Side-chain replacements in a minibinder directed at an enterococcal acetyltransferase

A loop tryptophan, with its broad indole ring, was the most distinctive residue of the binding site on the [ribosomal protein bS18]-alanine N-acetyltransferase of Enterococcus. The site also took in a neighboring helix and several strands and loops rich in acidic residues. The binder was a helical miniprotein of 92 residues. All structures described here came from modelling, and the effects on binding were predicted from them rather than measured.

Target sequence: MYYSKEELPTRQAAKKLWRICDHSYDHGSPWTEKQFDVDLAQETSHYLVLIKEGKWIGFVSYHLVLDEVEITHVVIRKECQQKGYGSQLIDQLIQRVNEQDACQVFLEVRTSNVYAQNLYERKGFNAINRRKKYYSNPQEDGIVMCLTVKEVKQ

Starting binder sequence: GEEEANEELRDELVEEMRDAQDRMERLLERYASRNDRGARRLFREFSRVHRRFERELYRRENPNPETLLAIYFFYNLIFSMFLRRFERLLRR

Co-folded model of the target and the binder:
């Protein structure tokens, strides 16, 4: 089941999201628990959390401003990776942002993360820019990718 | 004291946010002669978001510096989204 941030328990959500990130990334969570707490409270933030049989499998988080989406996390628990959950989360994201009348979806990904880049390309994302030294710990370039969901409104 | 230092941090962050808003306004003014409805709408929406972040920074009597910095972090994330959209409009 996919859950929005409004359907999650408020007191525990930031901690559980943080734990998924901390245990899934090689160098721990990119955000602090406090940053998740503040982000959950933003009017523009959105979350899609995959929970199966009480287990929090992974999530995607993003901001929607006007008709543009900026993805902030795509995370699957390490022990649940490579089972198609990431692909399913992106499919759900695309469906959800289309229903929200988004026209473009942006993300950044490490140049070394070829698996994620290939996944995003299969979903219709295209690389549009490269940011030198965008990531830290370790320092690494980032690739900006964009998906066009609908016609750009003028 | 600690409370006083946290209030000073809050004031510094608000000043930085207002400087960012001023930069966005100057961008609008530079191109406002084109009578661009999209640019005016974009600035109005940014201004609404900016005011919300300022209210959020002042919501708490005893501000926690970690919370203040997290709010500022997300202000900058949102600012960059607006800036990207504004730059796209200017290329038309």
């Amino acid at each position: 089941m996919y859950y929005s941030k409004e359907e999650l328990p408020t007191r525990q959500a930031a901690k559980k999201l943080w734990r998924i990130c901390d245990h899934s990334y090689d160098h721990g969570s990119p955000w602090t628990e406090k940053q998740f707490d503040v982000d959950l409270a933003q009017e523009t933030s959105h979350y899609l959390v995959l929970i199966k049989e009480g287990k929090w499998i992974g999530f995607v988080s993003y901001h929607l401003v006007l008709d543009e989406v900026e993805i902030t996390h795509v995370v699957i628990r390490k022990e649940c990776q490579q089972k198609g959950y990431g692909s399913q989360l992106i499919d759900q994201l695309i469906q959800r942002v289309n229903e929200q009348d988004a026209c473009q979806v942006f993300l950044e990904v490490r140049t070394s993360n070829v698996y994620a880049q290939n996944l995003y390309e299969r979903k219709g994302f295209n690389a549009i820019n490269r940011r030198k030294k965008y990531y830290s710990n370790p320092q690494e370039d980032g690739i900006v990718m964009c998906l066009t969901v609908k016609e750009v409104k003028q | 004291g600690e409370e006083e230092a946290n209030e000073e941090l809050r004031d510094e962050l608000v000043e930085e946010m207002r400087d960012a808003q001023d930069r966005m306004e100057r961008l609008l003014e530079r191109y406002a002669s084109r009578n661009d409805r999209g640019a005016r709408r974009l600035f109005r929406e940014f201004s609404r978001v900016h005011r919300r972040f300022e209210r959020e920074l002042y919501r708490r009597e005893n501000p926690n510096p970690e919370t203040l910095l997290a709010i500022y972090f997300f202000y900058n994330l949102i600012f960059s989204m607006f800036l990207r959209r504004f730059e796209r409009l200017l290329r038309r």

In the starting model, the binder's third helix laid mostly nonpolar side chains against the target's Trp31, Val38, His63 and Val65, and ended in arginines that paired with the target's Asp67, Glu68 and Glu70. Its second helix met the target's Gln42, Glu43 and Leu66. Each variant was made from, and compared with, the best design so far, called the template. All replacements were in the binder.

Phe73His + Ile78Ser produced a large predicted loss. In the template, Phe73 had rested on the target's Trp31 and Ile78 on its His63, whereas the variant could not be placed reliably on the target. Both replacements made a nonpolar contact more polar, which probably reduced the benefit of burying it, although their effects could not be separated.

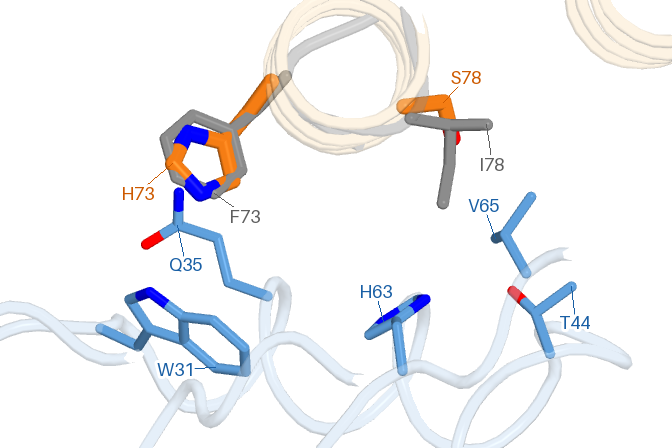
Phe73His + Ile78Ser near the target's Trp31, His63 and Val65, with old side chains in gray, new ones in orange and target residues in blue. In every panel, a dashed line is a polar contact in that particular model; only those that persist from model to model count as bonds in the text.

With Glu66Asp + Phe82Lys, the predicted loss was large. The binder's Glu66 had lain against the target's Lys34, and Phe82 had covered its Val65. No dependable binding mode emerged for the variant. Aspartate kept the charge while shortening the reach, so the more drastic change was probably the charged lysine facing a valine, but neither was tested alone.

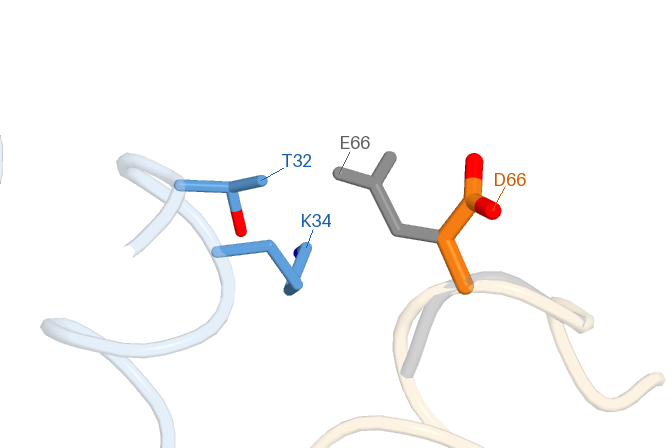
Glu66Asp beside the target's Thr32 and Lys34, with the variant laid onto the template's pose.

Glu56Arg + Arg84Met + Arg85Ile + Arg92Tyr led to a large predicted loss. The binder's Glu56 had donated no charge pairing but had hydrogen-bonded to the target's Gln42, and Arg92 had only grazed its Gln154. Arg84 had formed salt bridges with the target's Glu68 and Glu70, and Arg85 with its Asp67. The variant's position on the target was uncertain. Removing positive charge opposite this acidic patch was a plausible cause, though the other replacements may have contributed.

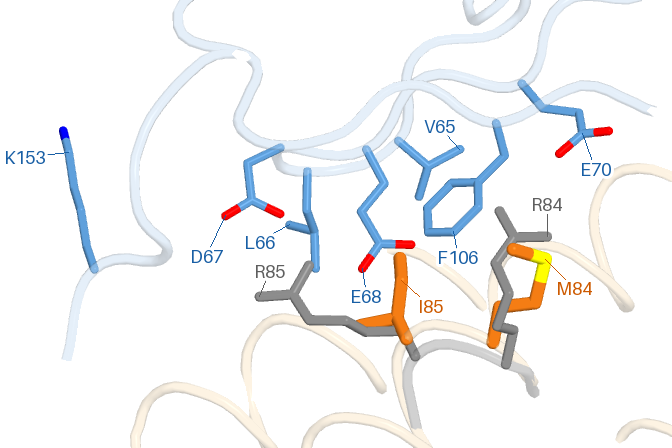
Arg84Met + Arg85Ile near the target's Asp67, Glu68, Glu70 and Phe106.

Glu45Phe gave a predicted loss. The glutamate had touched the target's Leu66, and the phenylalanine lay against both Val65 and Leu66, an apparently suitable setting for an aromatic ring. Elsewhere, the binder's Arg88 lost its hydrogen bond to the target's Gln104. Whether that accounted for the result was unclear, but the wider nonpolar contact was not enough to improve this template.

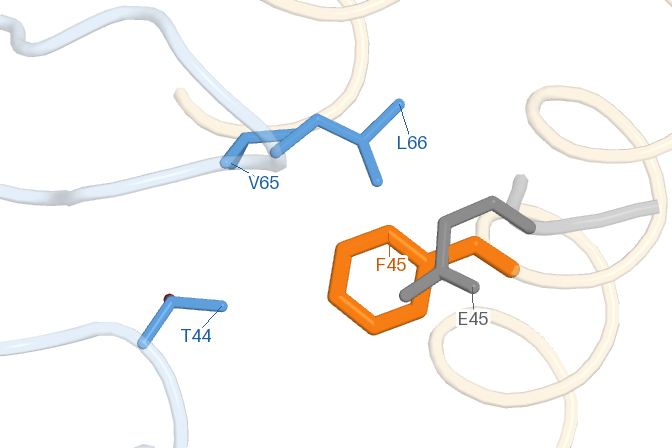
Glu45Phe beside the target's Thr44, Val65 and Leu66.

A large predicted loss followed Leu77Glu. The leucine had packed against the target's His63, and with glutamate in its place the complex could not be modelled with confidence. This single replacement suggested that negative charge was poorly suited to the middle of the interface, where a carboxylate would have to shed water on approaching an already acidic surface.

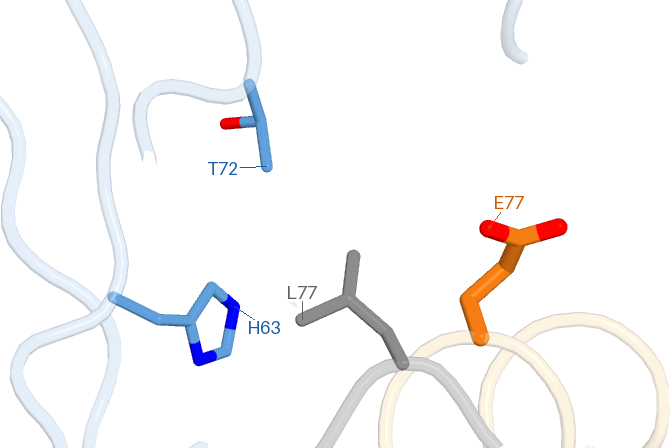
Leu77Glu near the target's His63 and Thr72.

For Arg52Lys + Phe73Leu + Met81Tyr + Arg84Ile, the outcome was a large predicted loss. The binder's Arg52 had paired with the target's Glu43, Phe73 had met its Trp31, and Met81 had fitted against its His63, Val65 and Glu70. The variant had no trustworthy pose from which to read new contacts. Crowding by the rigid tyrosine, removal of the ring at position 73 and removal of the charge at position 84 were all possible explanations.

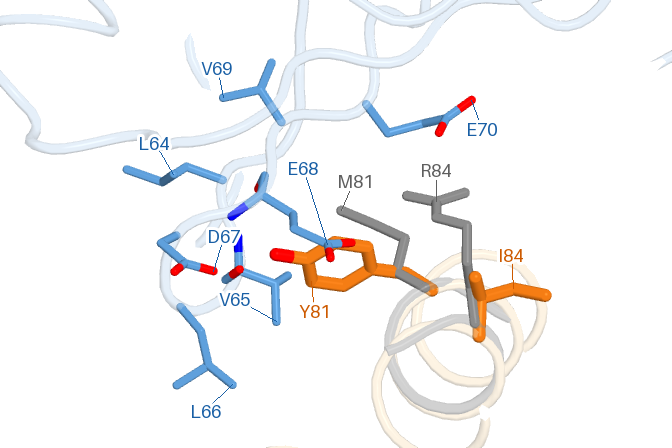
Met81Tyr + Arg84Ile near the target's Val65, Glu68 and Glu70, with the variant laid onto the template's pose.

Leu42Phe + Arg52Ala + Phe73Tyr + Arg84Lys left predicted binding essentially unchanged, and the template was kept. The binder's Phe42 packed against the target's Leu66, which the leucine had only brushed, while Ala52 gave up the salt bridge to the target's Glu43. Tyr73 stayed on the target's Trp31. Lys84 exchanged the target's Glu68 and Glu70 for its Glu108, coming close to the like charge of its Arg131, and the binder's Arg88 lost its bond to Gln104. Retaining a ring at position 73 and a positive charge at 84 may have made the set tolerable, although opposing effects could also have cancelled.

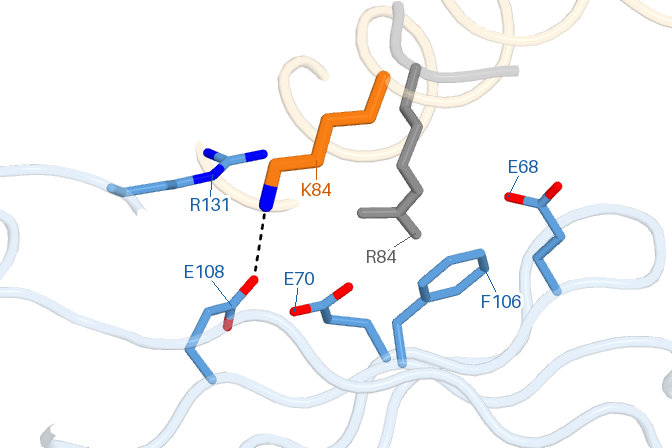
Arg84Lys among the target's Glu68, Glu70, Phe106, Glu108 and Arg131.

Leu42Ala brought a predicted gain, and this variant became the template. Leucine and alanine alike made only marginal contact with the target's Leu66, so the contacts did not explain the improvement. Alanine is a good helix former, but any benefit to the binder's second helix remained conjectural.

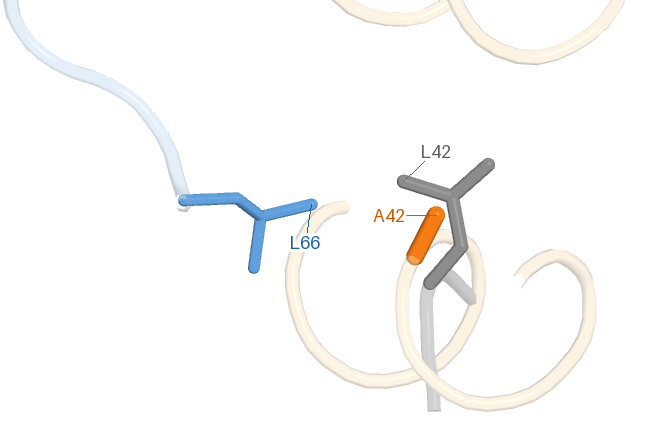
Leu42Ala near the target's Leu66.

Ala70Gly + Arg84Ala resulted in a large predicted loss. The binder's Ala70 had sat against the target's Gln35 and Val38. In this template Arg84 paired with the target's Glu70 and lay on its Phe106, close to its Arg131. No convincing complex was obtained for the variant. Glycine removes a packing methyl group and tends to loosen helices, so either replacement could have been responsible. Nevertheless, every variant so far with an uncharged residue at position 84 had fared badly.

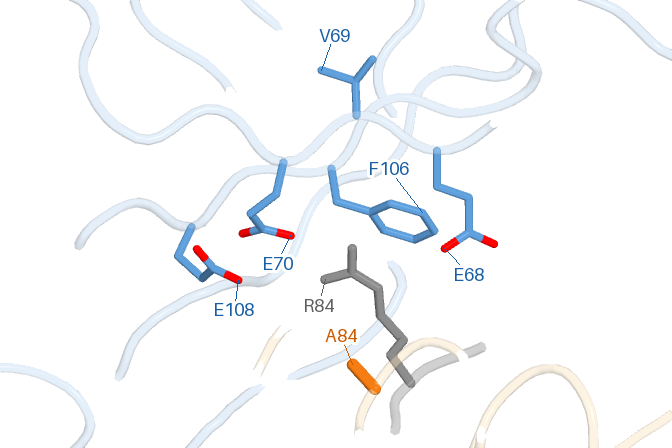
Arg84Ala near the target's Glu68, Glu70, Phe106 and Glu108.

Arg52Asn + Phe74Ile yielded a predicted gain and was carried forward. Asn52 scarcely reached the target's Glu43, again suggesting that the salt bridge from this position was dispensable. Ile74 kept the phenylalanine's contacts with the target's Trp31, Val38 and Asp39, but touched Gln42 instead of Gln35. Nearby, the binder's Ala70 shifted from the target's Val38 to its Lys34, and Phe73 reached its Gln35. The smaller side chain at position 74 may have let the helices settle together more closely, though the gain belonged to the pair of replacements.

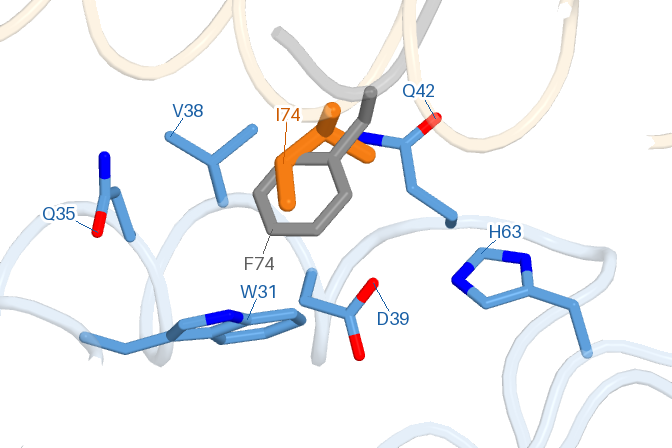
Phe74Ile among the target's Trp31, Gln35, Val38, Asp39 and Gln42.

Ala42Arg made no appreciable difference to predicted binding and was not retained. The arginine packed against the target's Leu66, which alanine had hardly touched, while the binder's Leu77 lost contact with the target's His63 and Thr72. Since a long side chain served about as well as a short one, small size alone was unlikely to explain the earlier predicted gain at this position.

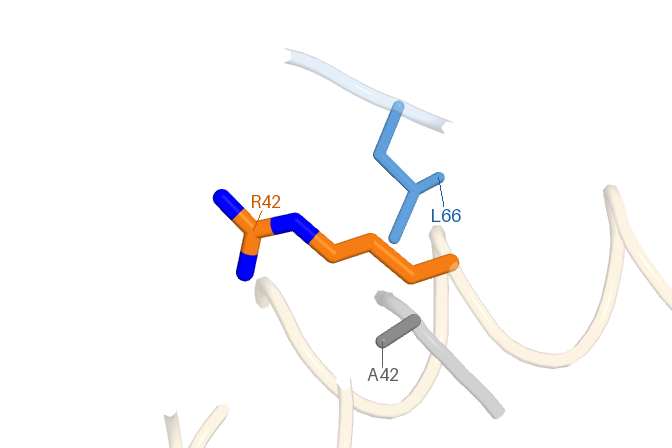
Ala42Arg beside the target's Leu66.

Phe53Tyr + Phe73Tyr was close to neutral in the prediction, and the template stood. Both rings kept their packing and added a hydrogen bond, Tyr53 to the target's Gln42 and Tyr73 to its Trp31. The binder's Ala70 regained the target's Val38, but Ile74 left its Gln42 and Arg88 left its Phe106. The new bonds may simply have repaid the cost of withdrawing the hydroxyl groups from water.

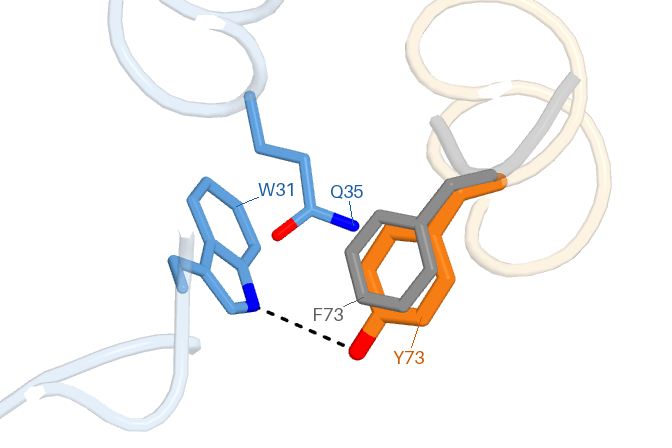
Phe73Tyr beside the target's Trp31 and Gln35.

From Glu45Phe + Leu77His + Ile78Val + Met81Ile came a predicted gain, and all four replacements entered the template. Phe45 spread from the target's Leu66 onto its Thr44 and Val65. His77 packed against the target's Trp31 and Thr72, as leucine had in this template, dropping the contact with His63 but adding a hydrogen bond to Thr72. Val78 largely withdrew from the target's His63, and Ile81 kept His63 and Glu70 while releasing Val65. The binder's Ile74, Phe82 and Arg85 gained contacts with the target's Gln35, Thr44 and Val65, respectively.

Unlike glutamate, histidine at position 77 could offer a polar group without a negative charge. The shorter side chains at 78 and 81 may also have allowed the neighboring residues to repack, which would fit Glu45Phe appearing in a predicted gain here after a predicted loss on its own. No single replacement could be given the credit.

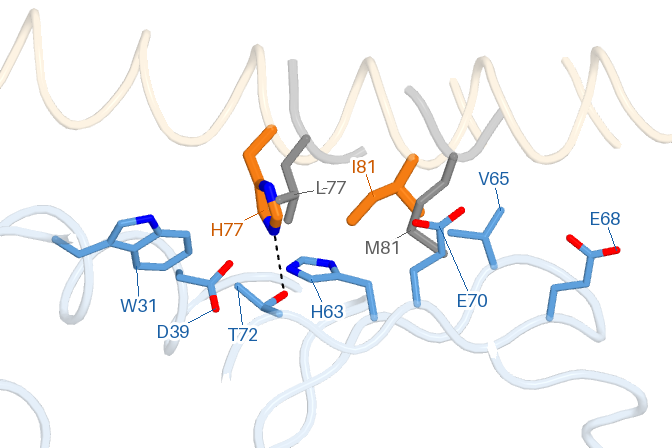
Met81Ile + Leu77His near the target's Trp31, His63, Val65, Glu70 and Thr72.

Asn62Ser had no clear predicted effect and was not adopted. The position lay in a binder loop, and neither side chain made lasting contact with the target, so little was expected from exchanging one small polar residue for another.

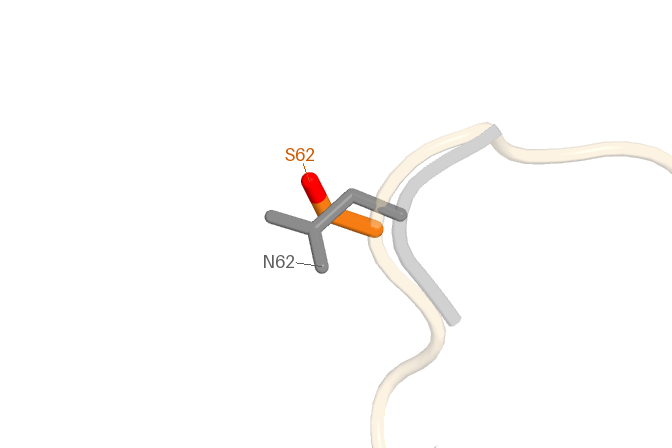
Asn62Ser, with no target residue close enough to be drawn.

Phe73His + Arg88Tyr incurred a predicted loss. His73 kept the target's Gln35 but lost its Trp31. Arg88 had formed salt bridges with the target's Glu68 and Glu70 and lain on its Phe106, whereas Tyr88 only skimmed its Val152. The binder's His77 also left the target's Trp31, and Phe45 and Ile74 lost some packing. New contacts from the binder's His77 and Val78 to the target's His63, and from Arg84 to its Glu68, evidently did not compensate. Uncovering the tryptophan and removing a charge were both plausible causes.

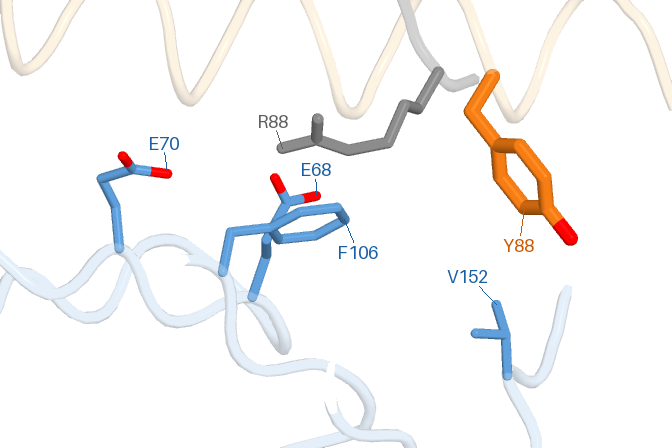
Arg88Tyr near the target's Glu68, Glu70, Phe106 and Val152.

The best design overall therefore carried Leu42Ala + Glu45Phe + Arg52Asn + Phe74Ile + Leu77His + Ile78Val + Met81Ile. It showed a large predicted gain over the starting binder, and its interface was modelled with confidence.

Final binder sequence: GEEEANEELRDELVEEMRDAQDRMERLLERYASRNDRGARRAFRFFSRVHRNFERELYRRENPNPETLLAIYFIYNHVFSIFLRRFERLLRR

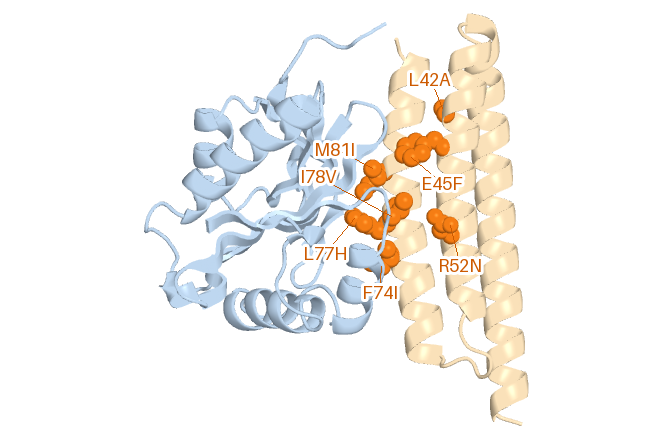
The final complex, with the target in pale blue, the binder in pale orange and side chains that differ from the start as orange spheres.

Taken together, the predictions favored a binder that covered the target's Trp31 and adjacent helix with phenylalanine or tyrosine at position 73, isoleucine at 74 and alanine at 70. Along the target's His63, Val65, Leu66 and Thr72, they favored a combination of histidine at binder position 77, compact branched residues at 78 and 81, and phenylalanines at 45 and 82. Positive side chains at 84, 85 and 88 suited the target's Asp67, Glu68 and Glu70. The binder's Arg48 remained paired with the target's Glu43, though it was never varied, while position 52 needed no charge and loop position 62 appeared permissive.

The predictions argued most directly against negative charge at binder position 77. With less certainty, because the replacements came in groups, they also disfavored glycine at 70, histidine or leucine at 73, serine at 78, tyrosine at 81, lysine at 82 and removal of the positive charges facing the target's acidic patch.